A methionine near the C-terminus of the target, a DUF3783 domain-containing protein from Roseburia, lay against the first and third helices of the starting minibinder. The rest of the site combined an acidic helical surface with a hydrophobic patch edged by basic residues. Every structure and outcome here was computed, and none rests on a binding measurement.

Target sequence, possibly a single domain of the protein: MAEWQIFSTSLRKEFSLMHPVLLFYNLENSKGRTLKMLCLRLKIKIRIITKEQYNQTLGALAGIDGFPLKEEAYTGDGFTDEMLVFKGFDNALLDRFLVEFKKLHLTRIGLKAVLTEHNINWDSIALHEELLAEDKKMHEN

Starting binder, 78 residues: DDAELLRRLAERFGFDERFRNLSDESAEKILKLIKKKDREELLKLLEKIARKRGMSEEDFEELARDAFRLADFFGDDF

Structure prediction before any mutation:
Amino acid sequence: MAEWQIFSTSLRKEFSLMHPVLLFYNLENSKGRTLKMLCLRLKIKIRIITKEQYNQTLGALAGIDGFPLKEEAYTGDGFTDEMLVFKGFDNALLDRFLVEFKKLHLTRIGLKAVLTEHNINWDSIALHEELLAEDKKMHEN
Amino acid sequence: DDAELLRRLAERFGFDERFRNLSDESAEKILKLIKKKDREELLKLLEKIARKRGMSEEDFEELARDAFRLADFFGDDF
Repeated sequence: MAEWQIFSTSLRKEFSLMHPVLLFYNLENSKGRTLKMLCLRLKIKIRIITKEQYNQTLGALAGIDGFPLKEEAYTGDGFTDEMLVFKGFDNALLDRFLVEFKKLHLTRIGLKAVLTEHNINWDSIALHEELLAEDKKMHEN
Repeated sequence: DDAELLRRLAERFGFDERFRNLSDESAEKILKLIKKKDREELLKLLEKIARKRGMSEEDFEELARDAFRLADFFGDDF
């Protein structure tokens, strides 16, 4: 059977052969507009995610075949934290994005994830909870 | 613990198998240096790990690039 590490590496390569997509959460502001301009320069597809979509799978939100949209809208409280989900970034594009991000002098975006086999079926609520917990652990003394 | 956290972060970004298969001791040390943002010490540690494990130059470079991507991605600058 496939090891998570082996599968994750293969999935990352498969996604890197696809058109890159960046999912934007709670960034309808000047920071978000600046990042969207960077995406246009780097030929990254922009997907703006709204609260009503928080029940959809990440695969569906990223536009991946085989992940149908659910008819029901999310009706809970959601979250307001800024968040980014990277889909289809090969190593070179990710490195370039990080270099260009630093040049823009924007404030930090603490919640960030790459779309993987393990999270592709999660919804945004589950992802947000996981990333928030990890971000806190990365900054504990 | 920090070794488990490093493994979860590597999973999050799909890093190669070699990076994820580090010992708990090595993984803990790497994550601590990533949190401290001490790139010079991180590189020194990675060189020691590569030497101890007999890694090829190519494998060392891939390990180092993945570690620095983590440092950049979860650092205060991004």

All mutations were in the binder. Each trial was built on and compared with the parent, the best design up to that point.

Trial 1 combined R69S and F78M. R69, in helix 5, lay against the target's N91 and formed a salt bridge with D95, while the C-terminal F78 nestled among the target's F86, F97, L98, F101 and K112. The variant ranked lower. It could not be placed reliably on the target, so its contacts were unknown. Losing an ion pair and an aromatic anchor together may have loosened this end of the binder.

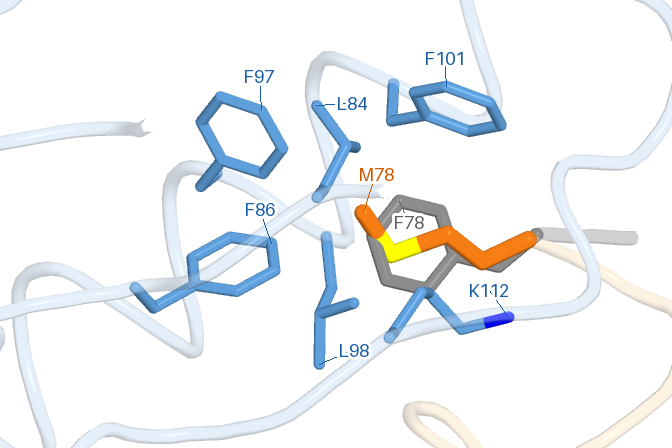
F78M beside target L84, F86, F97, L98, F101 and K112, with the old side chain gray, the new one orange and the target's residues blue. Each close-up shows one of several predicted models, with close polar atoms joined by dashes; the description keeps to bonds found in a majority of the models.

Trial 2 made R12E and F13L in helix 1. The binder's R12 rested on the target's A113 and L131 and paired with E130 and E134, and F13 touched V114. This design also ranked worse, and its docking was uncertain. A glutamate facing two target glutamates would be expected to repel them, though the smaller side chain at 13 may have contributed.

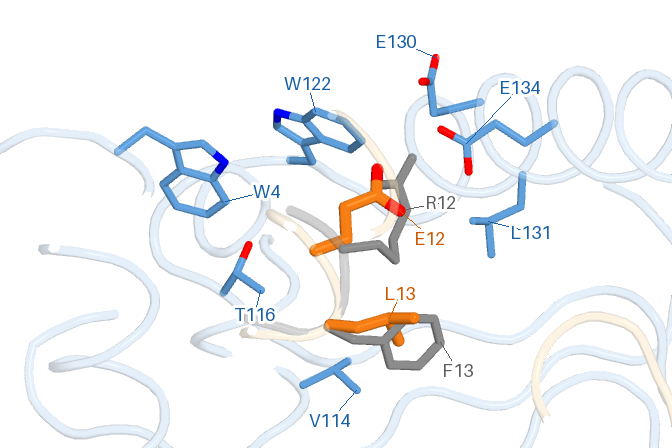
R12E and F13L laid onto the parent's pose, near target V114, E130, L131 and E134.

Trial 3 paired D16S with R69L. D16, in helix 2, had no persistent contact with the target, whereas R69 held the salt bridge to the target's D95. The pair was predicted to diminish binding, again without a dependable pose. Leucine cannot hydrogen-bond through its side chain, so the loss of a polar partner for D95 was a plausible cause.

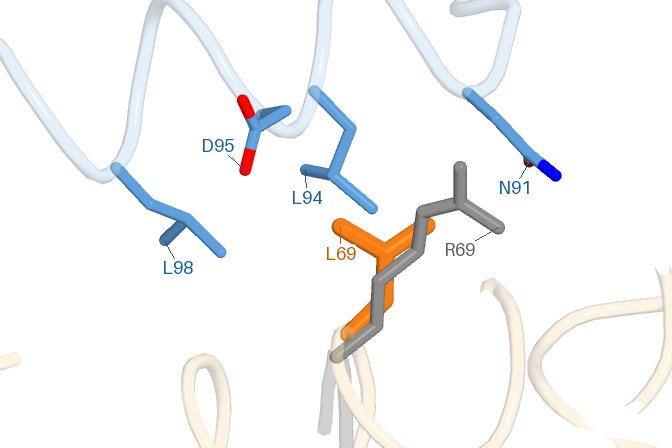
R69L with target N91, L94, D95 and L98.

Trial 4 introduced E11R and F74Q. E11 lay against the target's H118, and F74, at the end of helix 5, only grazed R108 and M138. The variant ranked far higher and became the parent. R11 still touched H118, and Q74 settled against M138. The binder's R8 gained contact with the target's E134, and its R12 formed hydrogen bonds to the backbone of G110 and K112, although F13 left V114 and K35 lost a bond to the backbone of K137. Helix 1 may have seated better, with a positive charge suiting the acidic surface nearby, but the gain could not be divided between the mutations.

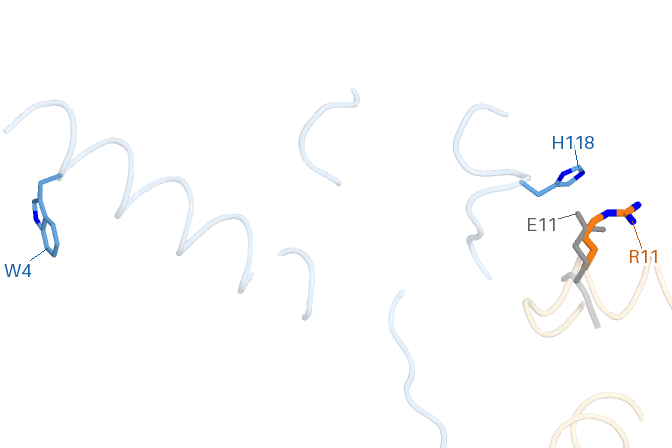
E11R near target W4 and H118.

Trial 5 tested R11Q alone, replacing the arginine that lay against the target's H118. It was predicted to bind more weakly. Q11 kept that contact and even added a hydrogen bond to H118, while the binder's R8 came away from E134. The local contacts did not explain the drop, but the charge or reach of R11 may have helped position helix 1.

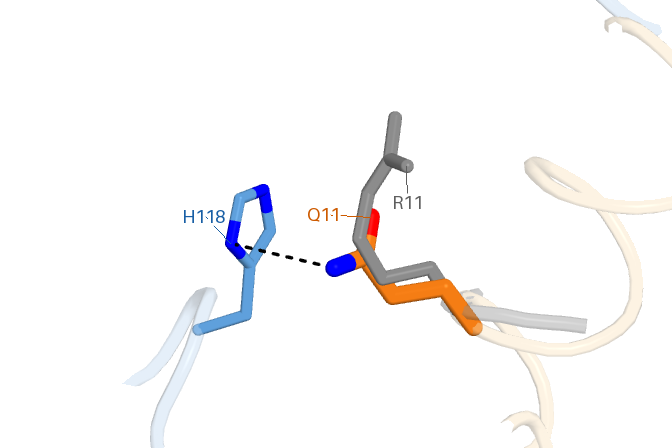
R11Q beside target H118.

Trial 6 made E4D in helix 1 and K37Q in a loop, where neither old residue touched the target consistently. The design ranked better, and both mutations were carried forward. The new side chains also stayed clear of the target, so the contacts offered no explanation.

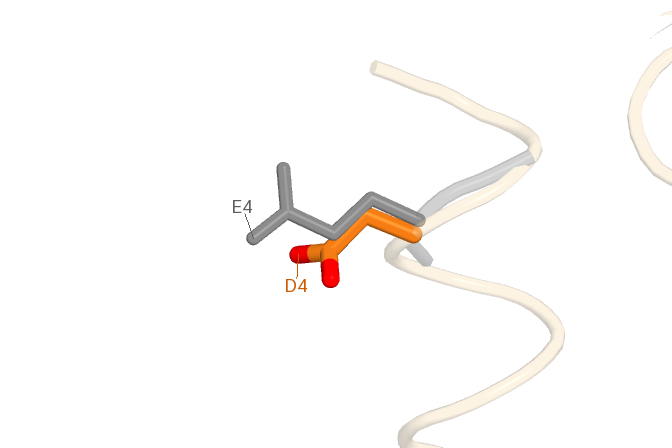
E4D, with no target residue near enough to be drawn.

Trial 7 combined L5F and K35R. L5 lay against the target's E134, K137 and M138. K35, in helix 3, touched M138 and hydrogen-bonded to the backbone of K137 and E140. The pair was predicted to destabilize the complex greatly. F5 kept the leucine's partners, R35 bonded to the backbone of K137 and M138, and the binder's I34 reached M138. However, its L9 lost E134 and M138, and its R8 lost a salt bridge to E130. The bulkier ring may have pried helix 1 away from the target, though it was not tested alone.

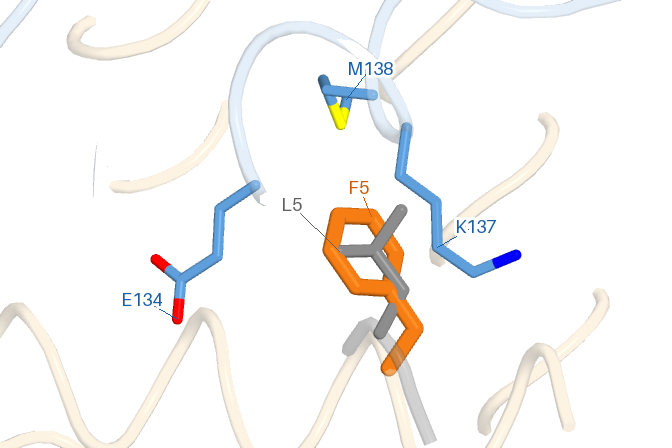
L5F against target E134, K137 and M138.

Trial 8 made the single mutation R8E. R8 formed a salt bridge with the target's E130 and rested on E134. The variant ranked far lower. E8 found a salt bridge to the target's K137 but sat close to the like charges of E130 and E134, and the binder's R12 lost its pairing with D135. Repulsion from the acidic helix probably outweighed the new ion pair.

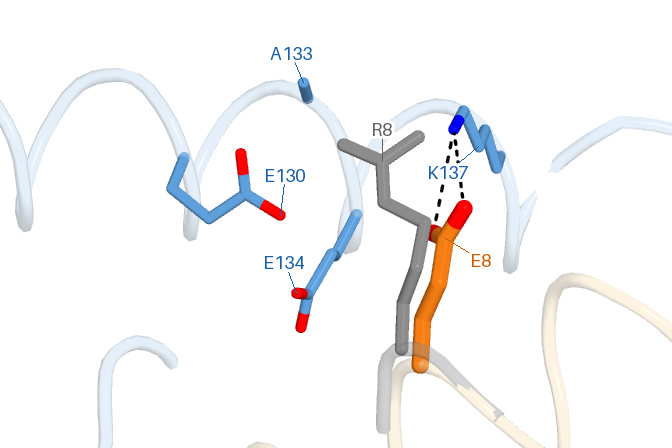
R8E among target E130, A133, E134 and K137.

Trial 9 paired K35I with R69Q. K35 touched the target's M138 and bonded to the nearby backbone. In this parent, R69 hydrogen-bonded to N91, leaned on L94 and paired with D95. Binding was predicted to be much weaker. I35 touched the target's M138 and N141 without the hydrogen bonds, and Q69 retained only a hydrogen bond to D95. A single polar link seemed a poor substitute for arginine's broader coverage, although either mutation could have driven the loss.

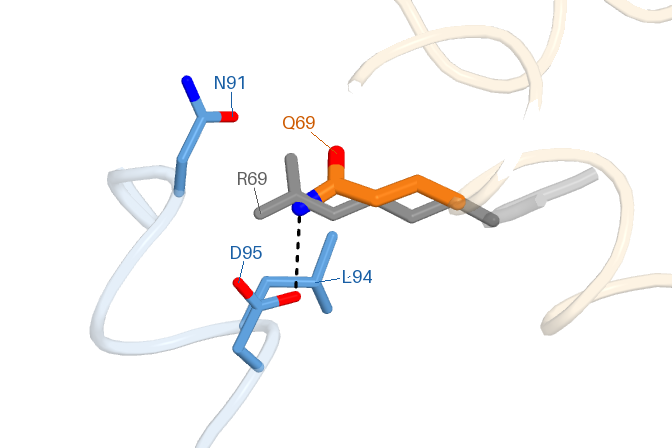
R69Q with target N91, L94 and D95.

Trial 10 changed the tail with D77F and F78M. D77 lay against the target's K102, and F78 filled the hydrophobic patch while its backbone bonded to I109 and K112. The design ranked much worse. M78 kept those bonds and most of the packing but missed the target's F86. F77 still touched K102, and the binder's R39 now sat near that lysine's like charge. Methionine may have filled the patch less well than a ring, and removing an acid beside K102 may have added to the cost.

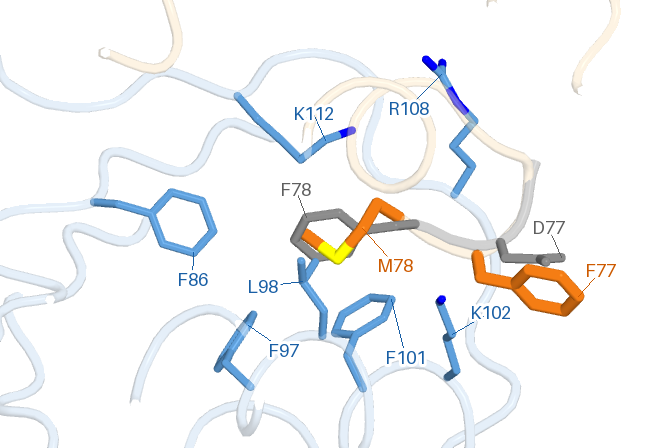
D77F and F78M with target F86, F97, L98, F101, K102, R108 and K112.

Trial 11 combined R12M and F78S. The binder's R12 now bonded to the backbone of the target's G110, K112 and V114 and paired with E134 and D135, while F78 occupied the hydrophobic patch. The mutations were predicted to diminish binding sharply. M12 lay against the target's A113, N119, W122 and L131 and kept the V114 backbone bond, but lost the other polar links. S78 merely brushed L106 and R108. Two likely anchors had been stripped at once, so their separate weights remained unknown.

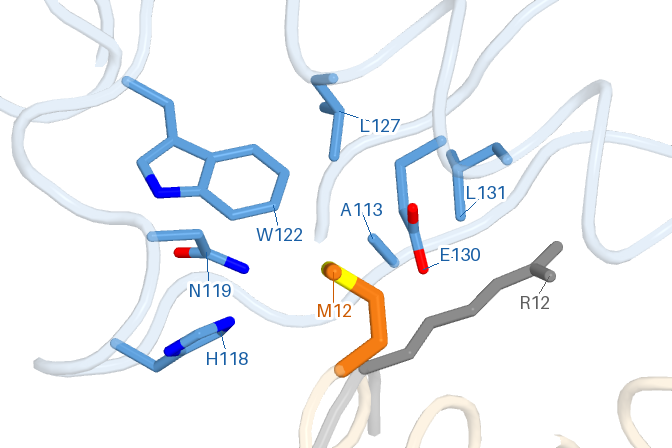
R12M near target A113, N119, W122, E130 and L131.

Trial 12 tested Q74M alone, at a glutamine that rested on the target's M138. It was predicted to bind more tightly and became the parent. M74 touched the same methionine, while the binder's L31 lost contact with it and R69 and F73 each gave up a hydrogen bond to the target's backbone. A flexible, nonpolar side chain probably suited M138 better than an amide did.

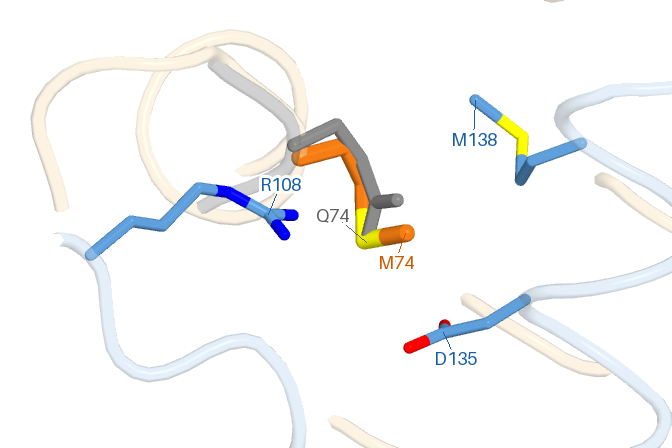
Q74M with target R108, D135 and M138.

Trial 13 made F13A and G14A. F13 lay on the target's strand at K112 and A113, and the loop residue G14 only skimmed T116. The variant ranked far lower. A13 scarcely reached the target's V114, while A14 touched V114 and bonded through its backbone to the target's R12. The binder's own R12 lost its links to G110 and D135. Removing the ring may have left that arginine less well supported, and replacing glycine may have strained the turn.

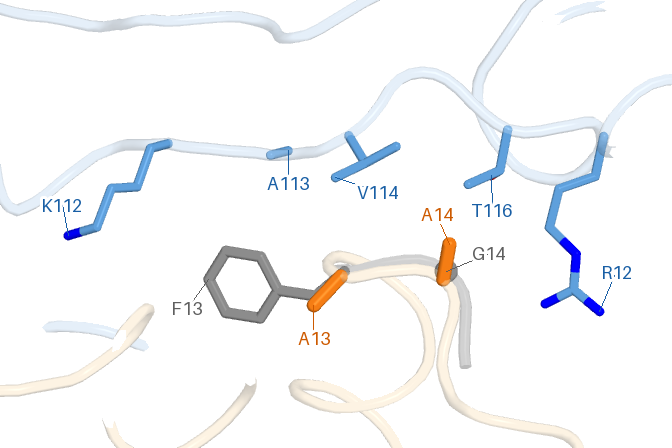
F13A and G14A beside target R12, K112, A113, V114 and T116.

Trial 14 introduced E61R and R69Y in helix 5. E61 had no lasting target contact, while R69 touched the target's N91 and L94 and paired with D95. The pair was predicted to stabilize the complex, and both were kept. R61 stayed off the target. Y69 lay across L94, D95 and L98 and hydrogen-bonded to D95 and the backbone of N91. The binder's F13, D72 and F73 also gained contacts with V114, L98 and R108, respectively. Tyrosine plausibly served both the leucines and the polar groups, which would make a salt bridge dispensable here, though E61R may have shared in the gain.

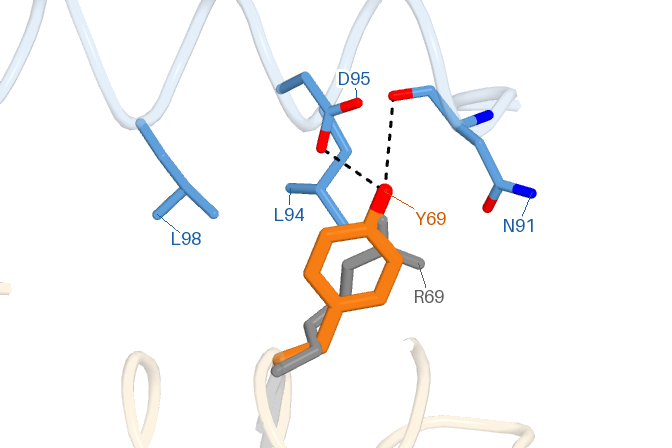
R69Y against target N91, L94, D95 and L98.

Trial 15 paired K35R with L45V. K35 now touched only the target's M138, and L45, in helix 4, made no regular contact. The ranking was essentially unchanged, and the parent was retained. R35 added hydrogen bonds to the backbone of K137 and M138 and touched N141, while V45 remained off the target. Bonds to the target's possibly mobile end may have been worth little. The apparent tolerance of R35 also pointed toward L5F as the problem in trial 7, albeit in a different parent.

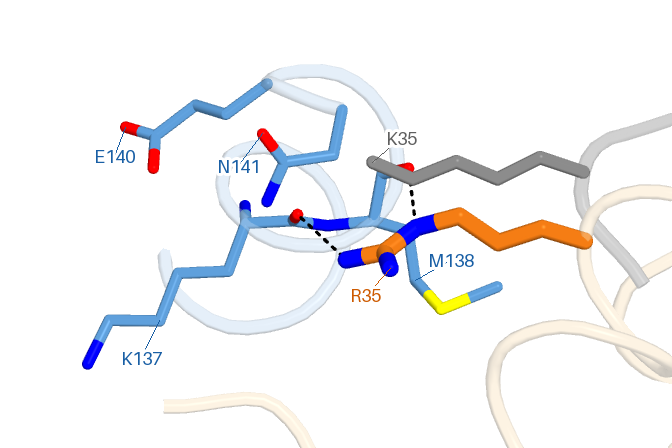
K35R near target K137, M138, E140 and N141.

Trial 16 combined Y69I and M74W. Y69 covered the target's L94 and L98 and bonded to N91 and D95, while M74 rested on M138. The design was predicted to bind far more weakly. I69 kept the leucine contacts but lost the hydrogen bonds, even as the binder's R65 took up N91 and D95. W74 lay against D135 as well as M138. Purely nonpolar packing at 69 may have been insufficient, or the large indole may have fitted poorly beside the aspartate.

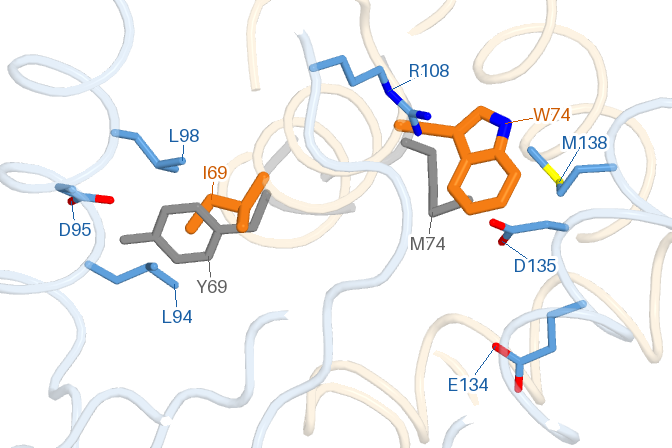
Y69I and M74W with target L94, D95, L98, R108, E134, D135 and M138.

The best design came from trial 14 and carried E4D, E11R, K37Q, E61R, R69Y and F74M. It ranked far higher than the start, and its interface was predicted with confidence.

Final binder: DDADLLRRLARRFGFDERFRNLSDESAEKILKLIKKQDREELLKLLEKIARKRGMSEEDFRELARDAFYLADFMGDDF

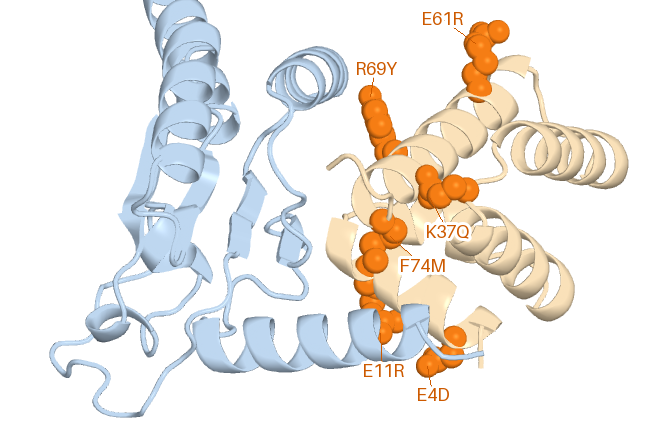
The whole final complex, with the target pale blue, the binder pale orange and the side chains that differ from the start as orange spheres.

The predictions favored a binder with positive charge along helix 1: R8 facing the target's E130 and E134, and R12 reaching E134, D135 and the backbone of G110 and K112. Arginine also outranked glutamine at 11, although it had no steady contact in the final model. Around the target's M138, they favored moderately sized nonpolar side chains, with L5, L9, L31 and M74 on the binder. Aromatic rings carried much of the rest: F13 on the strand from K112 to V114, F73 on L94 and K112, and F78 among F86, F97, L98 and F101. Position 69 did best with a long side chain that both covered L94 and bonded to N91 and D95, as tyrosine did, and the acidic D72 and D77 sat beside the target's K102.

The predictions argued most directly against an acid at binder position 8. With less certainty, since those mutations came in pairs, they also disfavored losing the arginine at 12, the rings at 13 and 78, the glycine at 14 or the acid at 77, putting short or purely nonpolar side chains at 69, and crowding the target's M138 with large rings at 5 or 74.